The starting design is a 94-residue helical minibinder, modelled against inhibitor of vertebrate lysozyme (Ivy) from an unclassified member of the Hyphomicrobiales.

Target: MRRKFNMLLMAALGTAAFGLSVPSSASAQQPHQAFHDSYELTPVLVHDHVHSDPDGIWPQQTLNPPSGLGGSIYIARLNTPAGQWILSELVGAGCGLNGVCGFRLMFRKPDGTLVEKTEGDALVGATAYLTRDFKTLITDNNGPVQSPID

Starting design: MNREEIMELLEDLYEAITEKDAEAIDEYYDILHDQVMHGASLSSLPGMEEVSSLIGEELEKALEAGPSEEQEKSFAAAKELLNHVAAEYVYETR

The predicted pose of the binder on its target:
């Protein structure tokens, strides 16, 4: 009998996500309508069991834990005239048993400079939505979660 | 084993490690290893034999160490590897 593990472990995940700034009741909203005005970002596996991140988003120490297993990096990219948006999700030490892992949303300027726009925890590989005004990322973590982008 | 049974197995092993229940750890790890080697879904995932082997190594070190800081480190490493397995499995079967 193992009914005790329900969703509790998901809530403990993602030490890096730990300033989720708004535990919003967005679940009362119709997420389908918001999605119509957004870019879709669906991360796919790009780097499997790696020890360094070619995009430079995840620190090398995070990808080199004592166990010796590298991280698996799932990426969605959106190119704009101003630069490239990168949603990067790391399967590794920060995941829970439910597949909720840390993500970083980054913006790479044309000169190569990376700027972090937001971060949190999300179900790996689930489609995220970036609003057309670039002010909100909507991810899936037991329903839609809104992360503001400054 | 189906998706729900695999997820239950991963959860049960994780809890057995948390409780430091050596008999349960051995039982659940043997099932996990069998699924990695012969199971329809886990055996087809890339790198799963490596991850399973690493889990086994950390669990063996932890159980041999007995109550100690070394045991705690090895159990924590095994849990992190289990979380990695779970996330890859959830993604591949969604």
């Amino acid at each position: 009998m193992r009914r005790k593990f329900n969703m509790l472990l998901m809530a403990a995940l993602g030490t890096a996500a730990f300033g989720l700034s708004v535990p919003s009741s967005a679940s009362a909203q119709q997420p389908h309508q918001a999605f119509h005005d957004s870019y879709e970002l669906t991360p796919v596996l790009v780097h499997d069991h790696v020890h360094s991140d070619p995009d430079g988003i995840w620190p090398q120490q995070t990808l080199n834990p004592p166990s010796g297993l590298g991280g698996s990096i799932y990426i969605a990219r959106l190119n704009t005239p101003a630069g490239q948006w990168i949603l990067s999700e790391l399967v590794g030490a920060g995941c829970g048993l439910n597949g909720v892992c840390g993500f970083r949303l980054m913006f790479r300027k044309p000169d190569g400079t990376l700027v972090e726009k937001t971060e949190g925890d999300a179900l790996v590989g689930a489609t995220a939505y970036l609003t057309r005004d670039f002010k909100t990322l909507i991810t899936d973590n037991n329903g839609p979660v809104q992360s503001p982008i400054d | 084993m189906n998706r729900e049974e695999i997820m239950e197995l991963l959860e049960d092993l994780y809890e057995a490690i948390t409780e430091k229940d050596a008999e349960a750890i051995d039982e659940y790890y043997d099932i996990l290893h069998d699924q990695v080697m012969h199971g329809a879904s886990l055996s087809s995932l890339p790198g799963m034999e490596e991850v399973s082997s690493l889990i086994g190594e950390e669990l063996e070190k932890a159980l041999e160490a007995g109550p100690s800081e070394e045991q705690e480190k090895s159990f924590a490493a095994a849990k992190e590897l289990l979380n990695h397995v779970a996330a890859e499995y959830v993604y591949e079967t969604r």

The binder rests mainly on its helix 4. Along that helix, E80 meets Ivy's A93, N83 and A86 lie against Ivy's C95–L97 loop, and H84 and A87 cover Ivy's V91. Farther on, the binder's E88 hydrogen-bonds to Ivy's H49 and S72, V90 touches Ivy's G99, and Y91 sits against Ivy's Y74, V124 and G125. From the sides, the binder's Y14 reaches Ivy's L97, while its V51, L54 and L81 gather around Ivy's L69.

Every structure and outcome here is computed, and none has been measured at the bench. Each mutant is made from the running best and compared with it.

What does N83L do? The binder's asparagine lies against Ivy's C95 and G96 and hydrogen-bonds to the C95 backbone.

Prediction: The mutant is predicted to bind better and becomes the running best. Leucine gives up the hydrogen bond but extends its reach to Ivy's A93 and L97. The binder also resettles, bringing its E80 to Ivy's P65 and into hydrogen bonding with Ivy's S67. Either the broader nonpolar contact or the new seating could account for the gain.

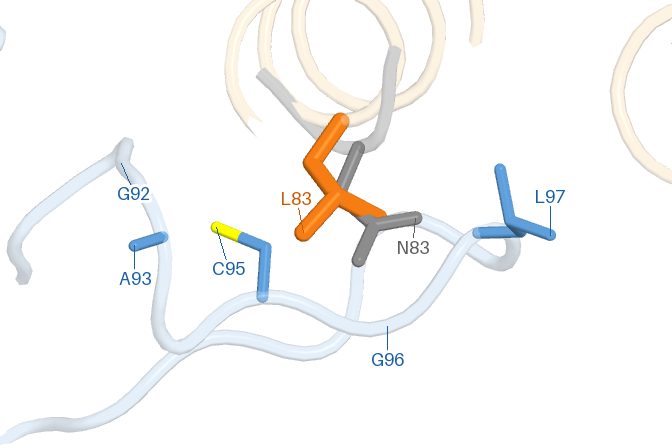
N83L beside Ivy's A93, C95, G96 and L97, with the old side chain gray, the new one orange and target residues blue. In every panel, a dashed line is a polar contact in that particular model; a bond that most other predictions lack is treated as absent in the text.

How do E8L, A77H and E80N fare together? The binder's E8 is off the interface, its A77 touches Ivy's P66 and S67, and its E80 contacts Ivy's P65, S67 and A93.

Prediction: Predicted affinity is much lower, and the binder cannot be placed reliably. Crowding at 77 or lost hydrogen bonds at 80 are plausible causes, but the edits cannot be separated.

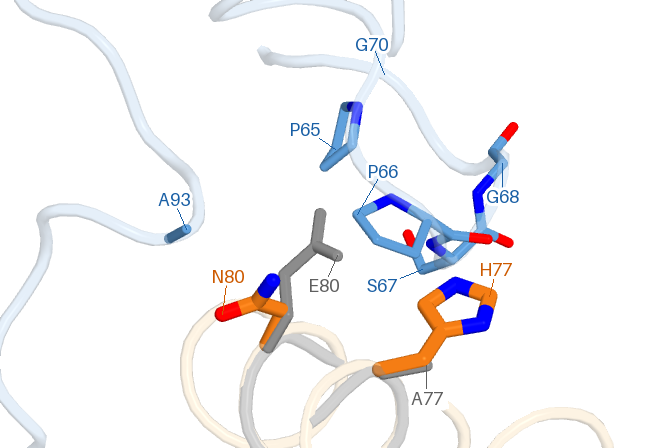
E80N and A77H laid onto the earlier pose, near Ivy's P65, P66, S67 and A93.

What about E80Y alone? The binder's glutamate lies against Ivy's P65 and A93 and hydrogen-bonds to Ivy's S67, including its backbone.

Prediction: Computed binding goes down sharply. In an altered pose, tyrosine touches Ivy's P65, S67, G92 and A93 and bonds to the G70 backbone, but the bonds to S67 are gone. A carboxylate readily accepts hydrogen bonds from a serine's hydroxyl and backbone NH, and extra surface apparently does not replace that.

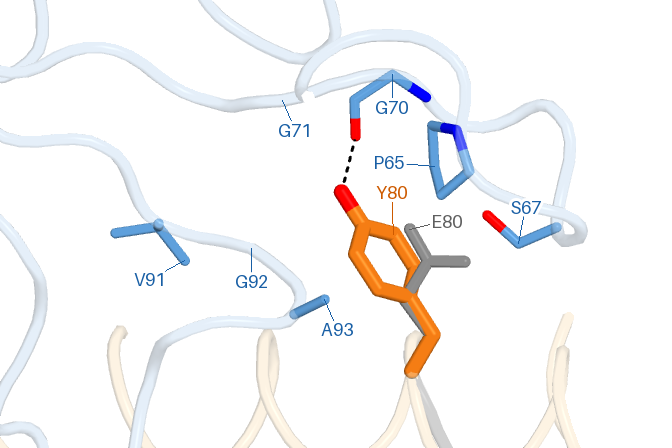
E80Y among Ivy's P65, S67, G70, G92 and A93, with the old binder laid onto the new pose.

What happens with E80N, H84T and A86I? Besides E80's bonds to Ivy's S67, this involves the binder's H84, which contacts Ivy's L69, V91 and G92 and bonds to the G70 backbone, and its A86, beside Ivy's L97.

Prediction: The calculation strongly disfavors this mutant. The binder moves, and N80 retains only Ivy's A93, T84 only Ivy's V91, while I86 stays on Ivy's L97. The shorter side chains probably leave Ivy's S67–G70 loop poorly held, though no single edit can be blamed.

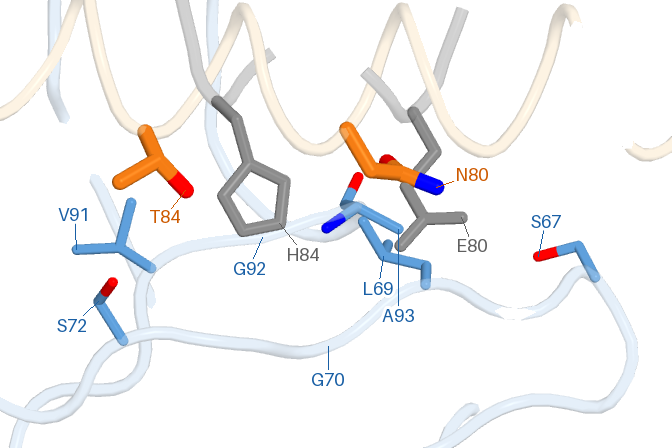
E80N and H84T with Ivy's S67, L69, G70, V91 and A93.

How does E88D compare? The binder's glutamate hydrogen-bonds to Ivy's H49, close to the like charge of Ivy's D48.

Prediction: It is a poorer predicted binder. Aspartate escapes D48 but loses H49, and only grazes Ivy's Y74 and V91. The charge is unchanged, so reach seems to be what matters, with the hydrogen bond worth more than the repulsion costs.

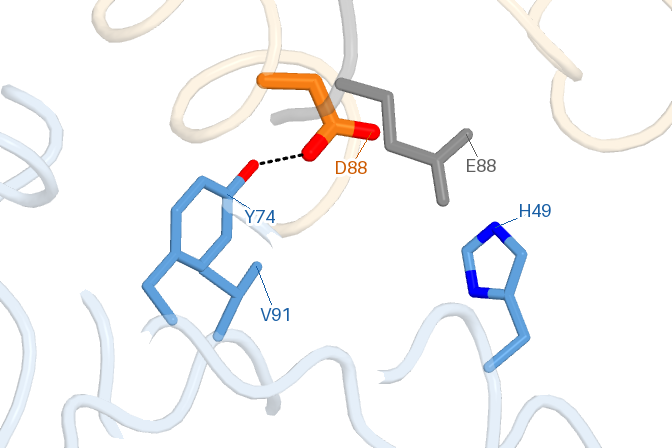
E88D near Ivy's H49, Y74 and V91.

What comes of L83W, E88K and Y91R? The binder's L83 lies along Ivy's A93 and C95–L97, its E88 bonds to Ivy's H49, and its Y91 covers Ivy's Y74, V124 and G125.

Prediction: The mutant is predicted to bind far worse, and no trustworthy complex emerges. Lysine might seem a natural partner for Ivy's D48, but any benefit is hidden among edits that also add bulk at 83 and put a charge against a largely nonpolar patch.

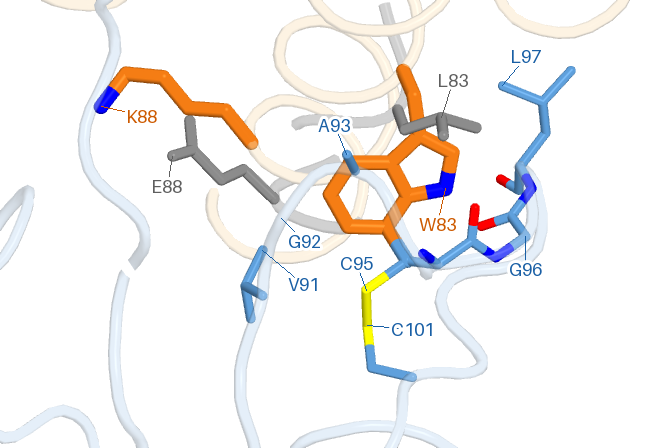
L83W and E88K with Ivy's V91, A93, C95, G96 and L97.

Do M7I, L10K and L54T matter? The binder's M7 and L10 only brush Ivy's L97, and its L54 lightly touches Ivy's L69.

Prediction: Predicted affinity is far lower. I7 and K10 still brush L97, T54 loses its contact, and the binder's A87 trades Ivy's V91 for C95. These small changes hardly explain the drop; polar replacements for the leucines may disturb the binder's own core.

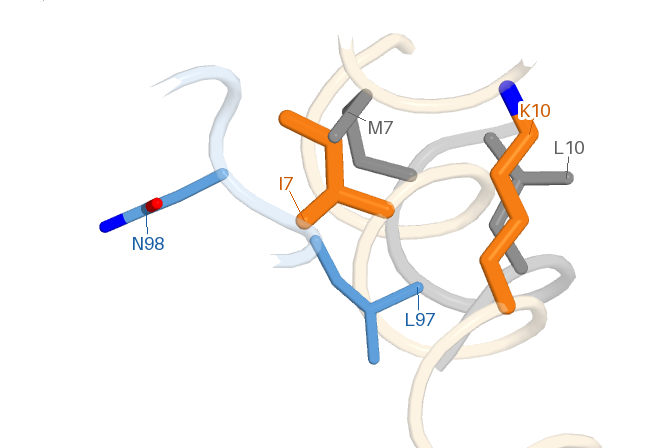
M7I and L10K near Ivy's L97 and N98.

What does E8M change? This glutamate on the binder's helix 1 has no lasting contact with Ivy.

Prediction: Computed binding is essentially unchanged, and the running best stays. Methionine also remains clear of the interface, which likely explains the indifference.

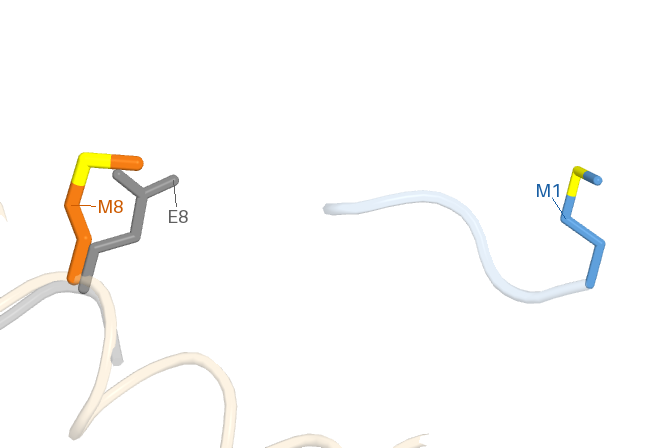
E8M, with Ivy's M1 drawn.

How does A87N play out? The binder's alanine sits against Ivy's V91.

Prediction: This edit is heavily disfavored by the calculation. Asparagine keeps V91, adds Ivy's C95 and bonds to the backbone of Ivy's G96 and G99, while the binder's E80 slips off Ivy's A93. New hydrogen bonds are no guarantee of improvement: the spot may simply be too tight for more than a methyl group.

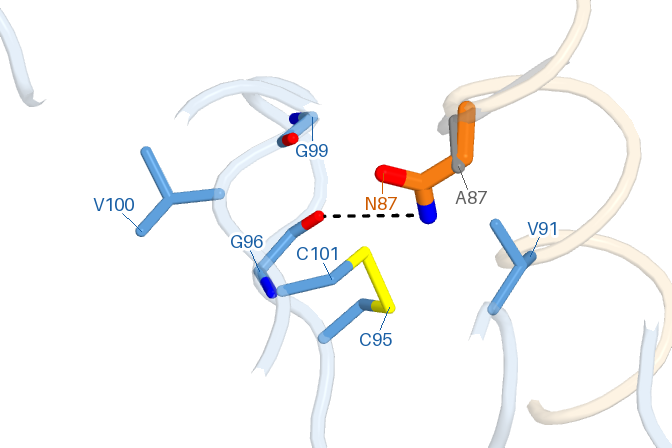
A87N among Ivy's V91, C95, G96 and G99.

What if the edit is E80I? The binder's glutamate combines contact with Ivy's P65 and A93 with hydrogen bonds to Ivy's S67.

Prediction: The mutant is a much poorer predicted binder. Isoleucine preserves the P65 and A93 contacts but cannot hydrogen-bond through its side chain, which points to the S67 bonds as the important loss.

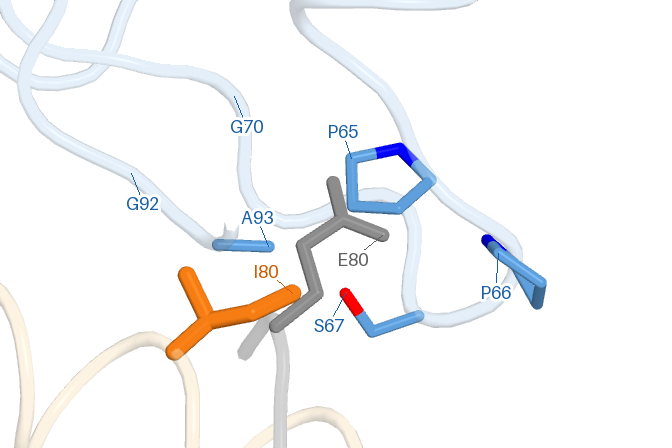
E80I beside Ivy's P65, S67 and A93.

And E80H? It replaces the same binder glutamate, next to Ivy's P65, S67 and A93, with a polar ring.

Prediction: Computed binding falls steeply. Histidine touches only A93. Like tyrosine and isoleucine, it fails to bond to S67, suggesting that glutamate's length and charge suit this spot in a way polarity alone does not.

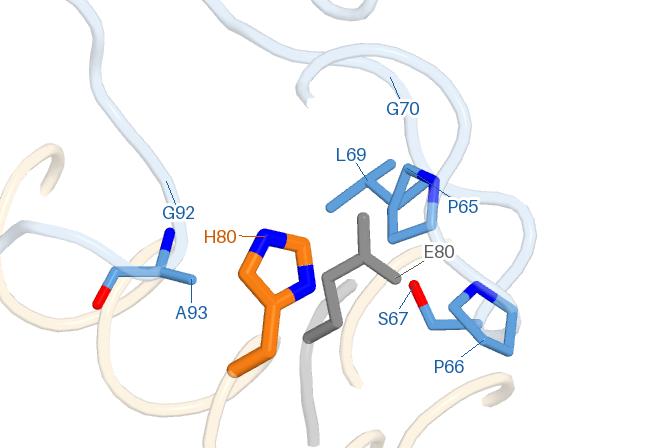
E80H near Ivy's P65, S67 and A93.

What is the effect of A77F? The binder's alanine lies against Ivy's P66 and S67.

Prediction: Predicted affinity is much lower, and the binding mode becomes uncertain. With no reliable contacts to inspect, a reasonable guess is that the ring has no room where the helix passes this loop.

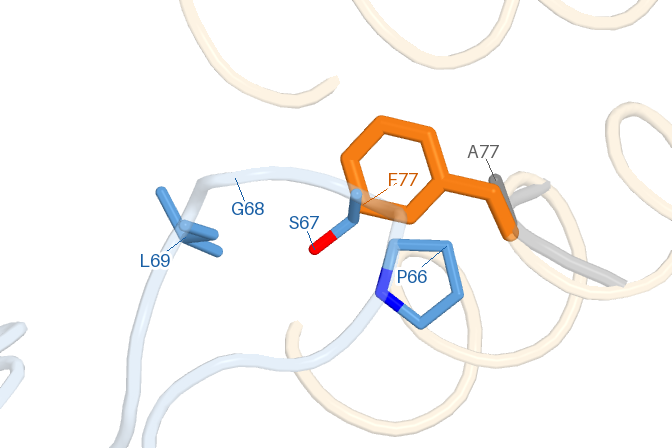
A77F laid onto the earlier pose, beside Ivy's P66, S67, G68 and L69.

How does V90I fare? The binder's valine touches Ivy's N98 and G99.

Prediction: The calculation favors it, and it joins N83L in the running best. Isoleucine rests on N98 alone, and the binder's E11 loses a contact with Ivy's L97, so the contacts do not explain the gain. The slightly longer nonpolar side chain may fit the loop's edge more snugly.

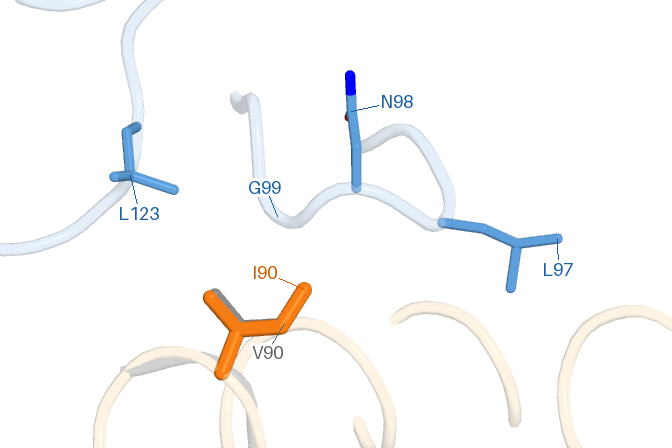
V90I near Ivy's L97, N98 and G99, with the old binder laid onto the new pose.

Does N2S make a difference? This asparagine sits in a loop at the binder's N terminus, away from Ivy.

Prediction: The mutant is predicted to bind about equally well and is not carried forward. Serine finds no partner on the target either.

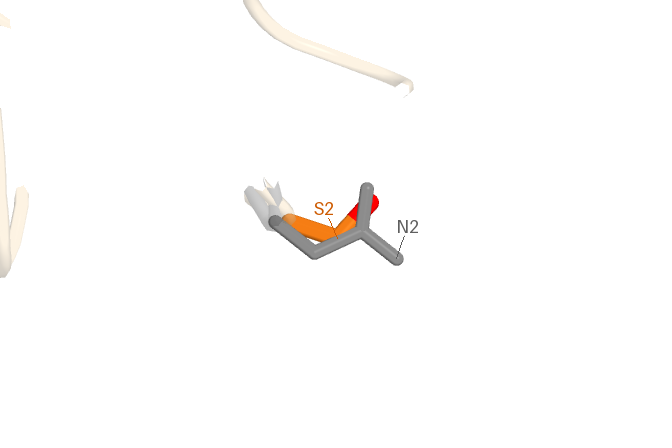
N2S with the old binder laid onto the new pose and no target residue close enough to draw.

What follows from E5M, A77P and A87I? The binder's E5 is off the interface, its A77 touches Ivy's S67, and its A87 touches Ivy's V91.

Prediction: Computed binding goes down by a wide margin. P77 leaves the target, I87 adds Ivy's G99 and V124, and the repositioned binder loses contact between its L83 and Ivy's G96 and between its H84 and Ivy's G71. Proline may distort the helix, and isoleucine may prop it away from Ivy, but neither is tested alone.

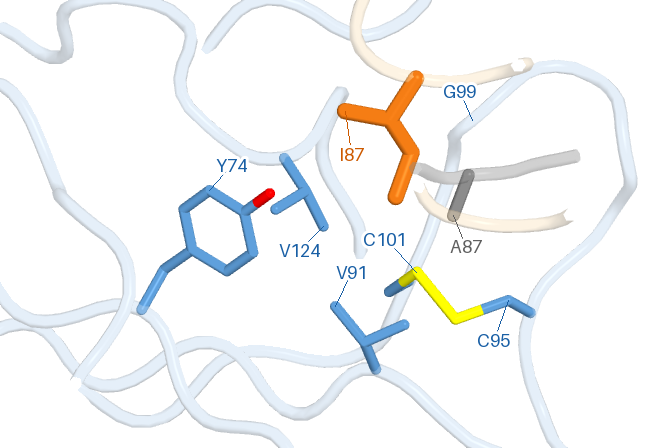
A87I among Ivy's Y74, V91, G99 and V124.

What about N2D, E11I and L83M? The binder's N2 is clear of the target, its E11 grazes Ivy's L97, and its L83 lies along Ivy's C95, G96 and L97.

Prediction: The combination is predicted to bind worse. The edited positions keep the same contacts, but the binder shifts, its E80 leaving Ivy's P65 and its H84 leaving Ivy's G71. That reseating may be the cost, though its source is unclear.

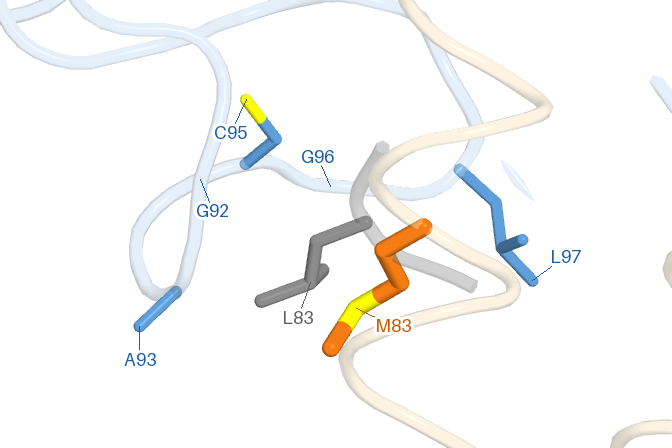
L83M beside Ivy's C95, G96 and L97.

How do D12K, L83N and V85L do together? The binder's D12 and V85 make no persistent contact with Ivy, while its L83 covers Ivy's C95, G96 and L97.

Prediction: Predicted affinity is higher, and all three edits enter the running best. The restored N83 bonds to Ivy's C95 backbone again, while K12 and L85 stay off the target. In the adjusted pose, the binder's E50 reaches Ivy's L69 and its E88 bonds to Ivy's S72, although its A77 and E80 leave Ivy's S67 and P65, respectively. Since leucine earlier outdid asparagine at 83, the preference may depend on context, or the other edits may supply the gain indirectly.

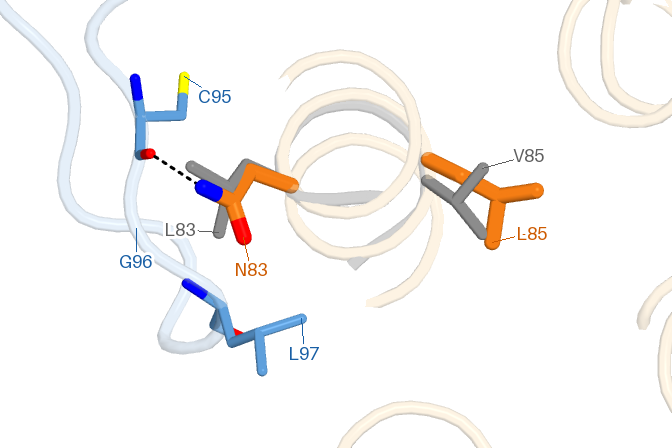
L83N and V85L with Ivy's C95, G96 and L97, the old binder laid onto the new pose.

What does L54W do? This leucine on the binder's helix 3 rests against Ivy's L69.

Prediction: The mutant is a poorer predicted binder. Tryptophan spreads across Ivy's S67, G68 and L69, and as the binder moves, its A77 and E80 regain contacts with Ivy's P65–S67 stretch. The added contacts do not explain the decline, though the large ring may strain the fit.

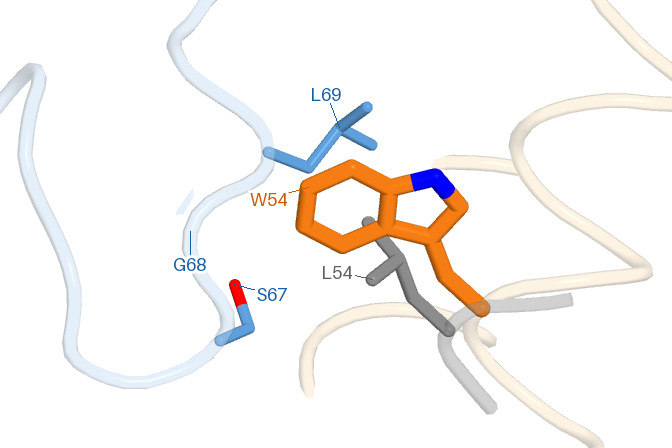
L54W beside Ivy's S67, G68 and L69.

The best design overall carries D12K, V85L and V90I, with position 83 back at asparagine. It is predicted to bind far better than the start, and its interface is modelled with confidence.

Final design: MNREEIMELLEKLYEAITEKDAEAIDEYYDILHDQVMHGASLSSLPGMEEVSSLIGEELEKALEAGPSEEQEKSFAAAKELLNHLAAEYIYETR

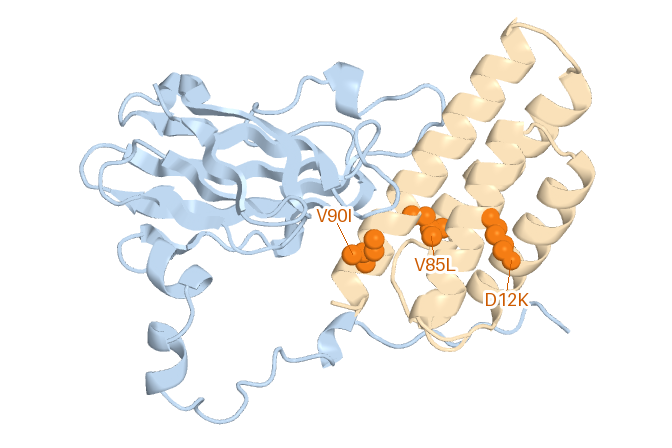
The final complex, with Ivy pale blue, the binder pale orange and side chains that differ from the start as orange spheres.

For this target, the predictions favor a closely seated helix 4 with glutamate at binder positions 80 and 88. E80 outdoes every single replacement tried, apparently through Ivy's S67, although the final model shows it only against Ivy's A93. E88 has the length to reach Ivy's H49 and S72 despite the nearby D48. Alanine is favored at binder positions 77 and 87, isoleucine over valine at 90, and either asparagine or leucine at 83, depending on context.

The favored designs also keep the binder's H84 over Ivy's L69 and V91, its Y91 on the patch around Ivy's Y74, and its L54 beside Ivy's L69, though 84 and 91 are changed only alongside other edits. The calculations argue against large rings at 54, 77 and 80, extra bulk at 87 and a shorter acid at 88. Above all, they warn against counting on added contacts, since several mutants touch more of Ivy and are still predicted to bind worse.